A tyrosine near the C-terminus stands out on this target, a pathogenicity island protein, offering an aromatic ring on a mostly helical site rich in aspartate and glutamate. The design facing it is a helical minibinder of 94 residues.

Target: MRKFKLTNEQIEFLKEMYPDNELVQQVLNSGENGVFEIDVDTKIDFMDYIEDESVYWMDKHQEGTSKTHMLESIRDDIYYQTN

Starting binder: MDVKKALLIITKIRRNELRLYELGRLDKSEIDEIEKEIENLKDEALNRNIFIESVESIEKKLLEKVSDEDIELYKEIKDTFEELKNFLEEARKQ

Structure prediction before any mutation:
């Protein structure tokens, strides 16, 4: 099991963008008060998913958008807290 | 070259380093060093000029950390880097 915190802004972003995504909802439902606890395989899959999504949201000039930067921040915060 | 496509392949490299860390094959200092090299590789992709030396440095560091018995993980990592090298070769033809 791996434990990490996300900010309220990051949590609301995930809820707004991915209300029907099973992996994201599994992570959001794993805890409360901004503290989450998930197994290793879920952590790796989630970090991989949100990084792929950060690339997906790059614009047509292949530059990061505000969505890209938010997703990158989520991935980085999990990395620093659990690696 | 197609920056998004390069970056998607690079995310597979990050998945592999995380897997090695959780298997206990990398310590924090080692994974942090590799993360810095991967960030440099992403910057090279954003500048549309990925150097093969950067790719091969990361590949060597990850492959040398795979257990000798884990043939499948070794092949998975090797295949990911072959995908990136093939992408770079195709990009040079254009």
């Amino acid at each position: 099991m791996r434990k990490f915190k996300l900010t309220n802004e990051q949590i609301e972003f995930l809820k707004e963008m991915y209300p029907d995504n099973e992996l994201v909802q599994q992570v959001l439902n794993s805890g409360e008060n901004g503290v989450f606890e998930i197994d290793v395989d879920t952590k790796i899959d989630f970090m991989d998913y949100i990084e792929d999504e950060s690339v997906y949201w790059m614009d047509k000039h292949q530059e990061g958008t505000s969505k890209t930067h938010m997703l990158e921040s989520i991935r980085d915060d999990i990395y620093y807290q659990t690696n | 070259m197609d920056v998004k496509k390069a970056l998607l392949i690079i995310t597979k490299i990050r998945r592999n380093e995380l897997r090695l860390y959780e298997l206990g094959r990398l310590d924090k200092s080692e994974i942090d060093e590799i993360e810095k090299e991967i960030e440099n590789l992403k910057d090279e992709a954003l500048n549309r000029n990925i150097f093969i030396e950067s790719v091969e440095s990361i590949e060597k560091k990850l492959l040398e950390k795979v257990s000798d018995e884990d043939i499948e993980l070794y092949k998975e990592i090797k295949d990911t880097f072959e995908e990136l090298k093939n992408f770079l070769e195709e990009a040079r033809k254009q």

All structures and outcomes here are computed predictions, with no experimental check. Each variant is compared with the parent sequence, meaning the best design up to that point. Replacements are always in the binder, and I mark target residues as such.

Start with L8H and Y21N, both in helix 1. L8 rests against target D52 and V55, and Y21 against target N83. What the pair does, basically, is cut predicted binding sharply. H8 keeps its neighbours and hydrogen-bonds to target D52, and N21 bonds to target N83, but backbone bonds to target Q62 and N83 disappear elsewhere. The new polar contacts may not repay the cost of shedding water.

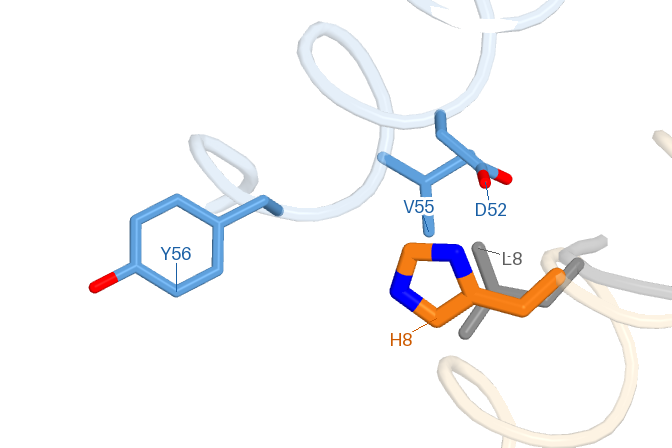
L8H beside target D52, V55 and Y56, with the old side chain gray, the new one orange and target residues blue. Each close-up shows one of several predicted models, with close polar atoms joined by dashes; the discussion ignores those that don't recur across predictions.

Next come R14E, I31V and L46R. R14 bridges to target E51 while lying against target R75. In helix 2, I31 contacts target Y79, and L46 grazes target M58 and Q62. Swapped into the parent sequence, these badly impair modelled binding. E14 pairs with target R75 but faces the negative E51, and V31 nearly loses target Y79; either could be costly. R46 only brushes target E72.

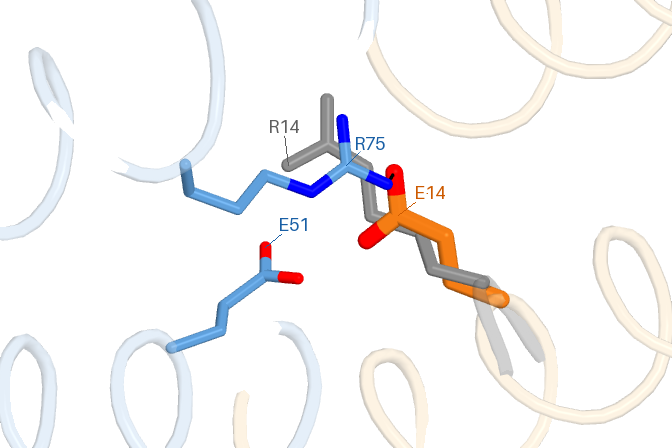
R14E with target E51 and R75.

V3H and T11H alter helix 1, where V3 contacts target Q62, and T11 touches target E51 and bonds to D52. The predicted change in binding is a decrease. The histidines keep those partners, and H11 adds target V55, but binder K4, R14 and R15 lose contacts, suggesting that the rings nudge the helix out of place.

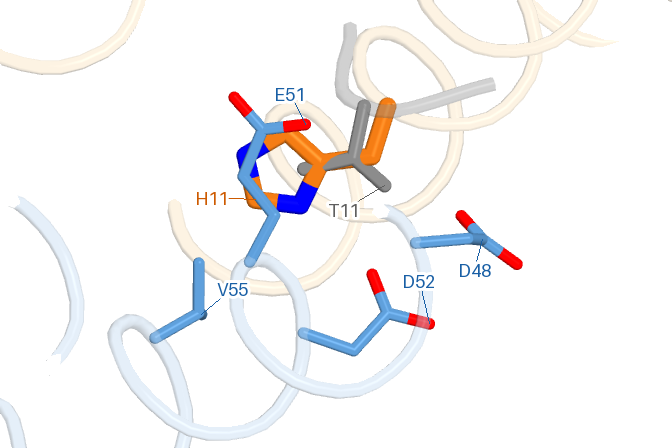
T11H among target D48, E51, D52 and V55.

M1R and K28M replace the N-terminal residue, which skims target Q62, and a helix 2 lysine bonded to the backbone of target N83. Under these replacements, expected affinity drops steeply. No reliable bound structure emerges. Methionine cannot make the lysine's side-chain bond, which may contribute.

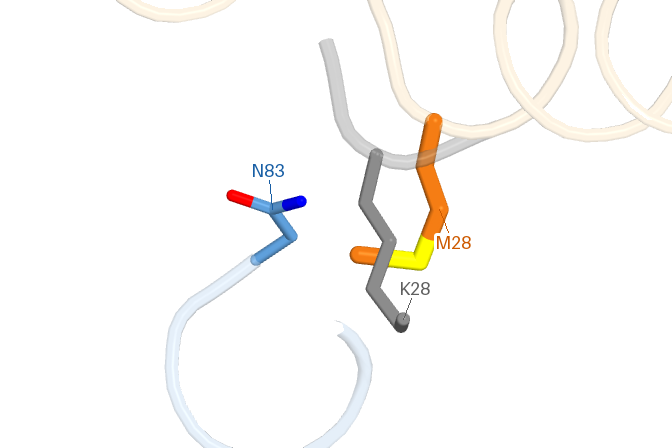
K28M next to target N83.

Now take T11S, Y21F and A91V. T11 meets target E51 and D52, Y21 leans on target N83, and A91 in helix 4 has no lasting contact. The computed call is a gain, and all three enter the parent sequence. S11 bonds to target D48 as well as D52, F21 stays on target N83, and V91 remains off the interface. A small hydroxyl plausibly fits well between the aspartates, though its contribution isn't isolated.

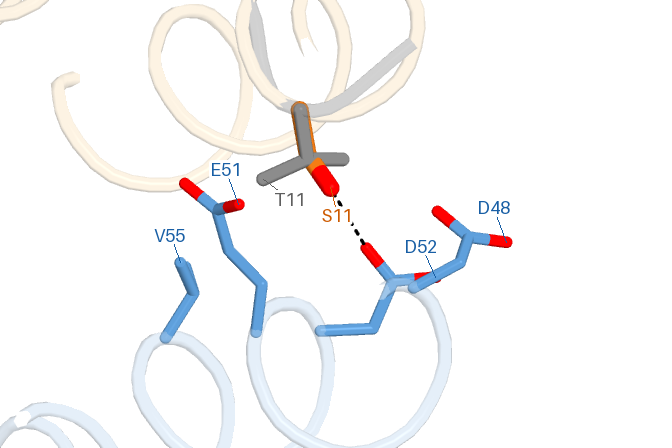
T11S with target D48, E51, D52 and V55.

V3N, S11R and R48D change the valine on target Q62, that new serine, and a loop arginine bonded to the backbone of target H61. Their effect is to reduce predicted binding greatly. The binder can no longer be placed with confidence. Arginine may be too bulky at position 11, despite the attractive charges nearby.

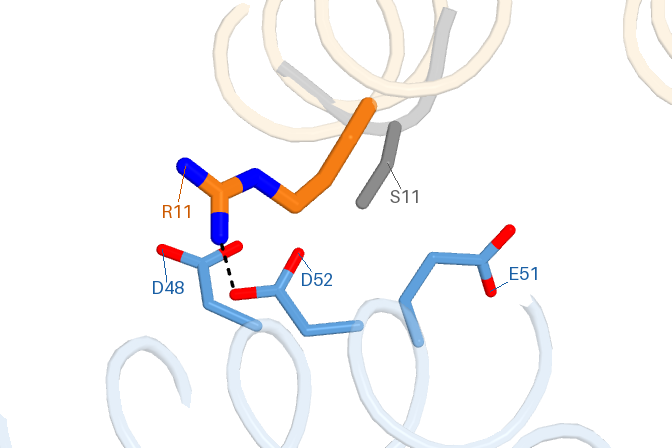
S11R near target D48, E51 and D52.

K4Y and F21I sit at opposite ends of helix 1. K4 lies along target V55 and M58, with hydrogen bonds to M58 and Q62, while F21 touches target N83. Put into the parent sequence, they severely weaken modelled binding. The complex is too uncertain to read, but losing the lysine's flexible reach to the target backbone is one possible cause.

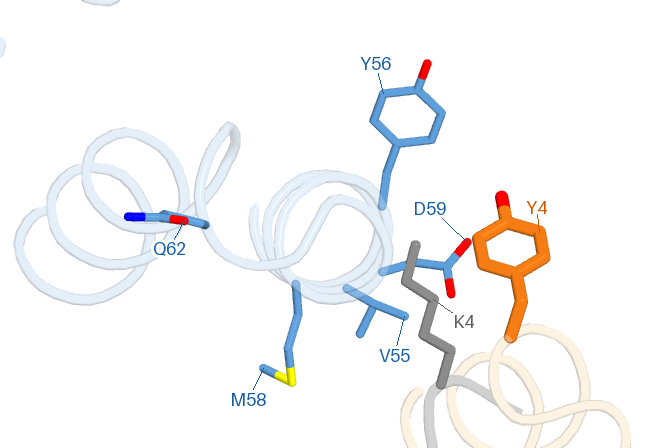
K4Y amid target V55, Y56, M58, D59 and Q62.

E17L, I31V and D32E involve a helix 1 salt bridge to target R75, made by E17, and the helix 2 contacts of I31 and D32 with target Y79. The prediction is a large decrease in binding. No dependable pose remains. I31V has now appeared in two heavy losses, hinting that valine serves this tyrosine poorly, though it never comes alone.

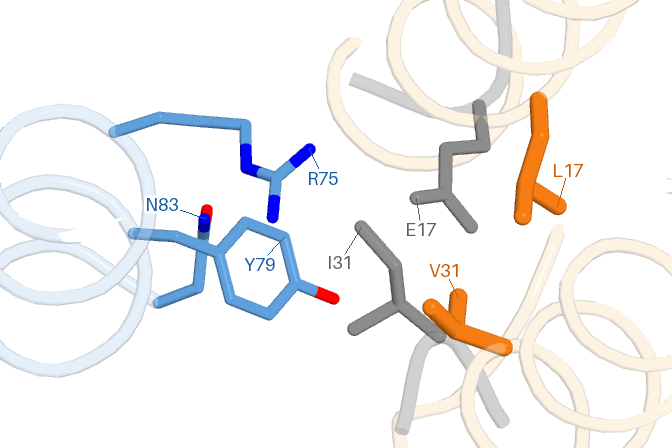
I31V and E17L around target R75, Y79 and N83.

R15W comes with K28R. In the middle of helix 1, R15 lies on target I44 and forms salt bridges with D45 and D48; K28 bonds to target N83. With these, computed affinity goes far down. There is no trustworthy arrangement to inspect, but a rigid, neutral indole seems a poor substitute for a cation beside those acids.

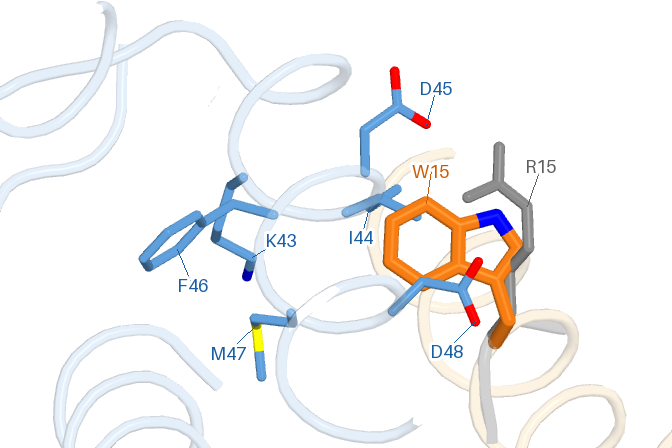
R15W laid onto the earlier design's pose, with target residues K43 through D48.

In the variant with R19I and E39N, the old helix 1 arginine hardly reaches target I44, and the old helix 2 glutamate sits near the like-charged target D76. The call is a predicted gain, so both carry forward. I19 settles against target I44, and N39 makes no persistent contact. Added hydrophobic packing, reduced repulsion or both could be responsible.

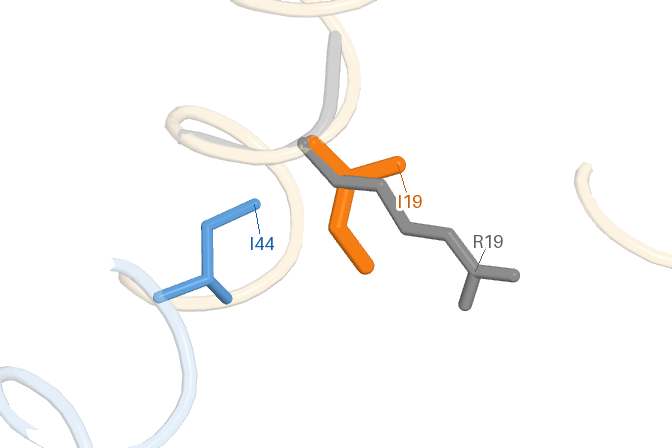
R19I beside target I44.

L8A and R48E replace the leucine on target D52 and V55 and the loop arginine bonded to target H61. What they do is lower expected binding. Neither new residue holds a contact, and M1 loses its bond to target Q62. Alanine is probably too short to cover the valine, and a glutamate side chain cannot donate the arginine's bond.

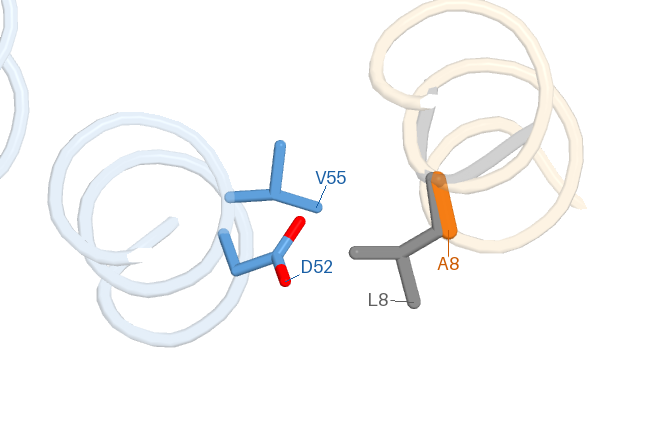
L8A with target D52 and V55.

Consider V3S, L7V and D32E. V3 touches target Q62, L7 in helix 1 covers target V55 and M58, and D32 bonds to target Y79. Introduced together, they strongly impair predicted binding. The binder finds no convincing placement, perhaps because the smaller residues strip nonpolar packing from the start of helix 1, although D32E could also matter.

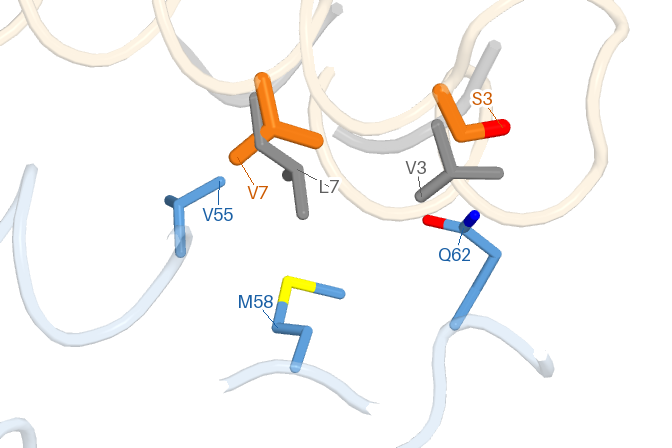
L7V and V3S near target V55, M58 and Q62.

E17H, I31D and V66A replace the glutamate paired with target R75, the isoleucine against target Y79 and N83, and a loop valine with no stable contact. The modelled change in binding is an increase, and this becomes the parent sequence. H17 lies against target Y79, while D31 keeps the backbone bond and adds hydrogen bonds to target Y79 and N83. Binder D32 releases the tyrosine, and K42 gains a salt bridge to target E72. Closer engagement of the tyrosine may outweigh the lost E17 bridge.

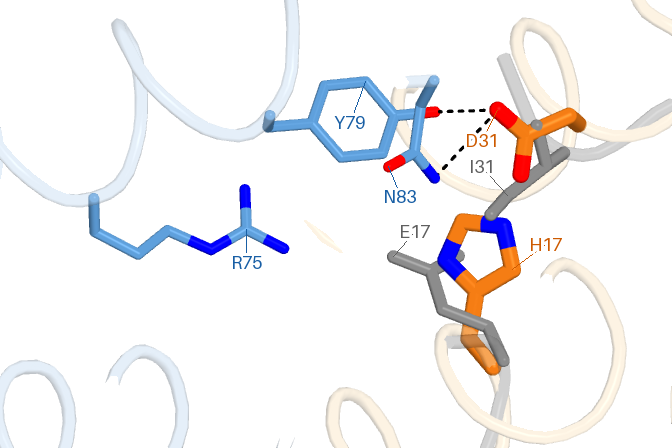
I31D and E17H with target R75, Y79 and N83.

K4L, L7Y and K28H revisit K4 and L7, both on target V55 and M58, and the lysine on target N83. Under this set, predicted affinity goes down. L4 and Y7 still cover that patch and H28 keeps the bond to target N83, but L4 lacks the hydrogen bonds to target M58 and Q62, and S11 lets go of target D48. Packing alone apparently does not compensate.

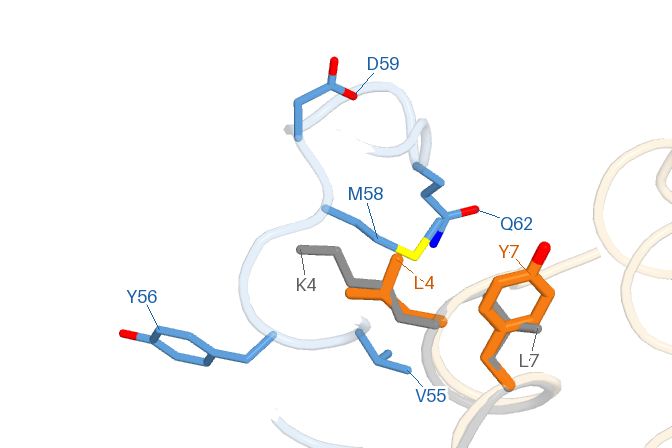
K4L and L7Y facing target V55, Y56, M58, D59 and Q62.

With D2T, S11N and R14Q, the outgoing residues are an N-terminal aspartate grazing target Q62, the serine between target D48 and D52, and the arginine bridging to target E51. The computed call is essentially no change, so the parent sequence stays. T2 bonds to target Q62, N11 bonds to target E51 and D52, and Q14 rests on target R75. New bonds and relief from arginine repulsion may offset the lost salt bridges, including that of K42 to target E72.

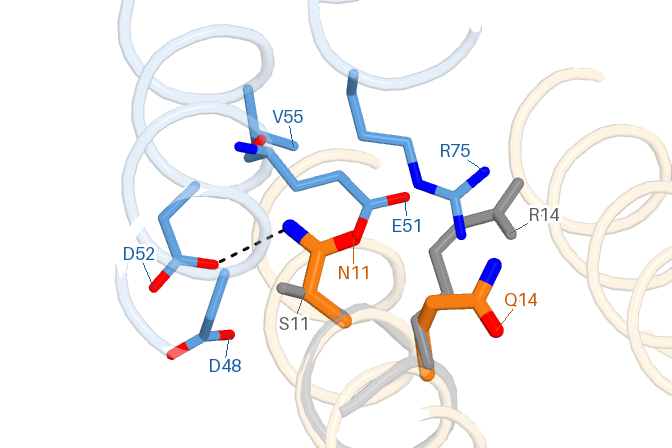
S11N and R14Q among target D48, E51, D52, V55 and R75.

D2N and R14K change the same aspartate and arginine, alongside E35L in helix 2. E35 pairs with target R75 and touches Y79, but lies near the acidic D76. Basically, this leaves predicted binding about where it was, and it isn't adopted. N2 stays marginal, K14 reproduces the arginine's contacts, and L35 keeps only target Y79. Removing an attraction and a repulsion together may roughly cancel out.

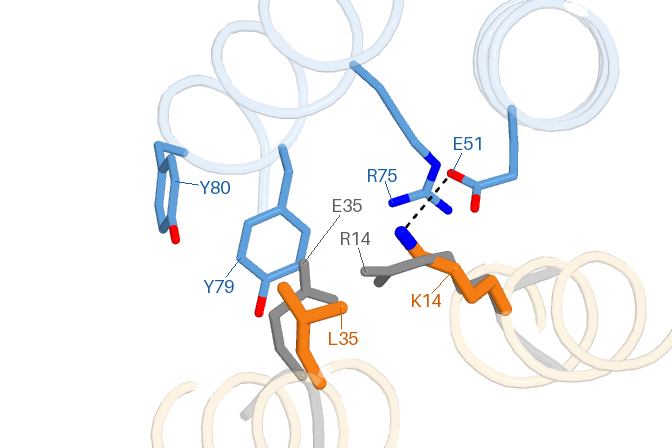
R14K and E35L with target E51, R75, Y79 and Y80.

E22D, E35D and R48E shorten two acids and reverse the charge of the loop residue at target H61. E22, late in helix 1, bridges to target R2 and K43 and lies against V40, K43 and I44; E35 pairs with target R75. Swapped into the parent sequence, these impair modelled binding. The salt bridges survive, but D22 no longer packs against target K43, and E48 loses the H61 bond. R48E appears in both this loss and an earlier one, making it a reasonable suspect.

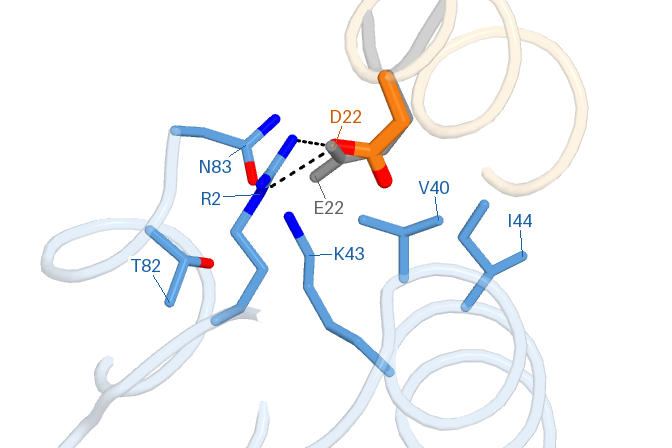
E22D near target R2, V40, K43 and I44.

The best design overall is the variant that introduces E17H, I31D and V66A, inheriting T11S, R19I, Y21F, E39N and A91V. It is predicted to bind far better than the starting binder, with a confidently modelled interface.

Final binder: MDVKKALLIISKIRRNHLILFELGRLDKSEDDEIEKEINNLKDEALNRNIFIESVESIEKKLLEKASDEDIELYKEIKDTFEELKNFLEEVRKQ

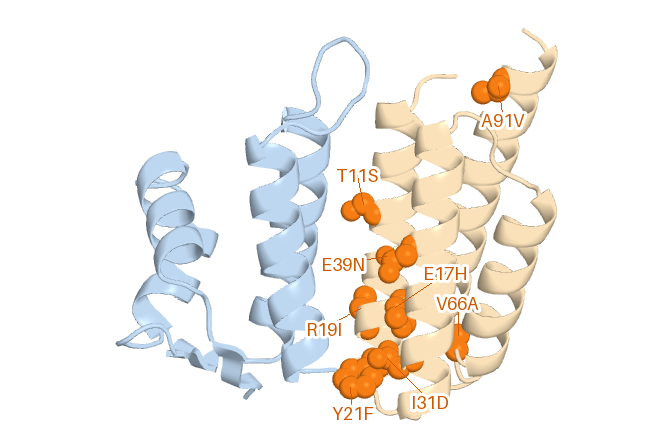
The whole final complex, with the target pale blue, the binder pale orange and side chains that differ from the start as orange spheres.

For your own designs, the predictions favor letting helix 1 carry most of the interface. At its start, they prefer nonpolar V3, L7 and L8 with hydrogen-bonding K4, covering target V55, M58 and Q62. In the middle, they favor a small polar residue at position 11 between target D48 and D52, and R15 against target D45 and D48. Further along, L18, I19 and F21 supply packing, while E22 meets target R2 and K43.

Around target Y79 and N83, the favored arrangement mixes packing with hydrogen bonds, using binder H17, K28 and D31. It also has a neutral residue at position 39, K42 near target E51 and E72, and R48 reaching the target backbone. Positions 14 and 35 look more tolerant, since variants with glutamine or lysine at 14, or leucine at 35, hold steady.

The predictions disfavor bulky residues at 11, tryptophan at 15, acids at 14 or 48, valine at 31, trimming L7 or L8, and replacing K4 or K28. Every variant combines replacements, so each preference is an inference from grouped changes, and the contacts give no reason to credit V66A or A91V.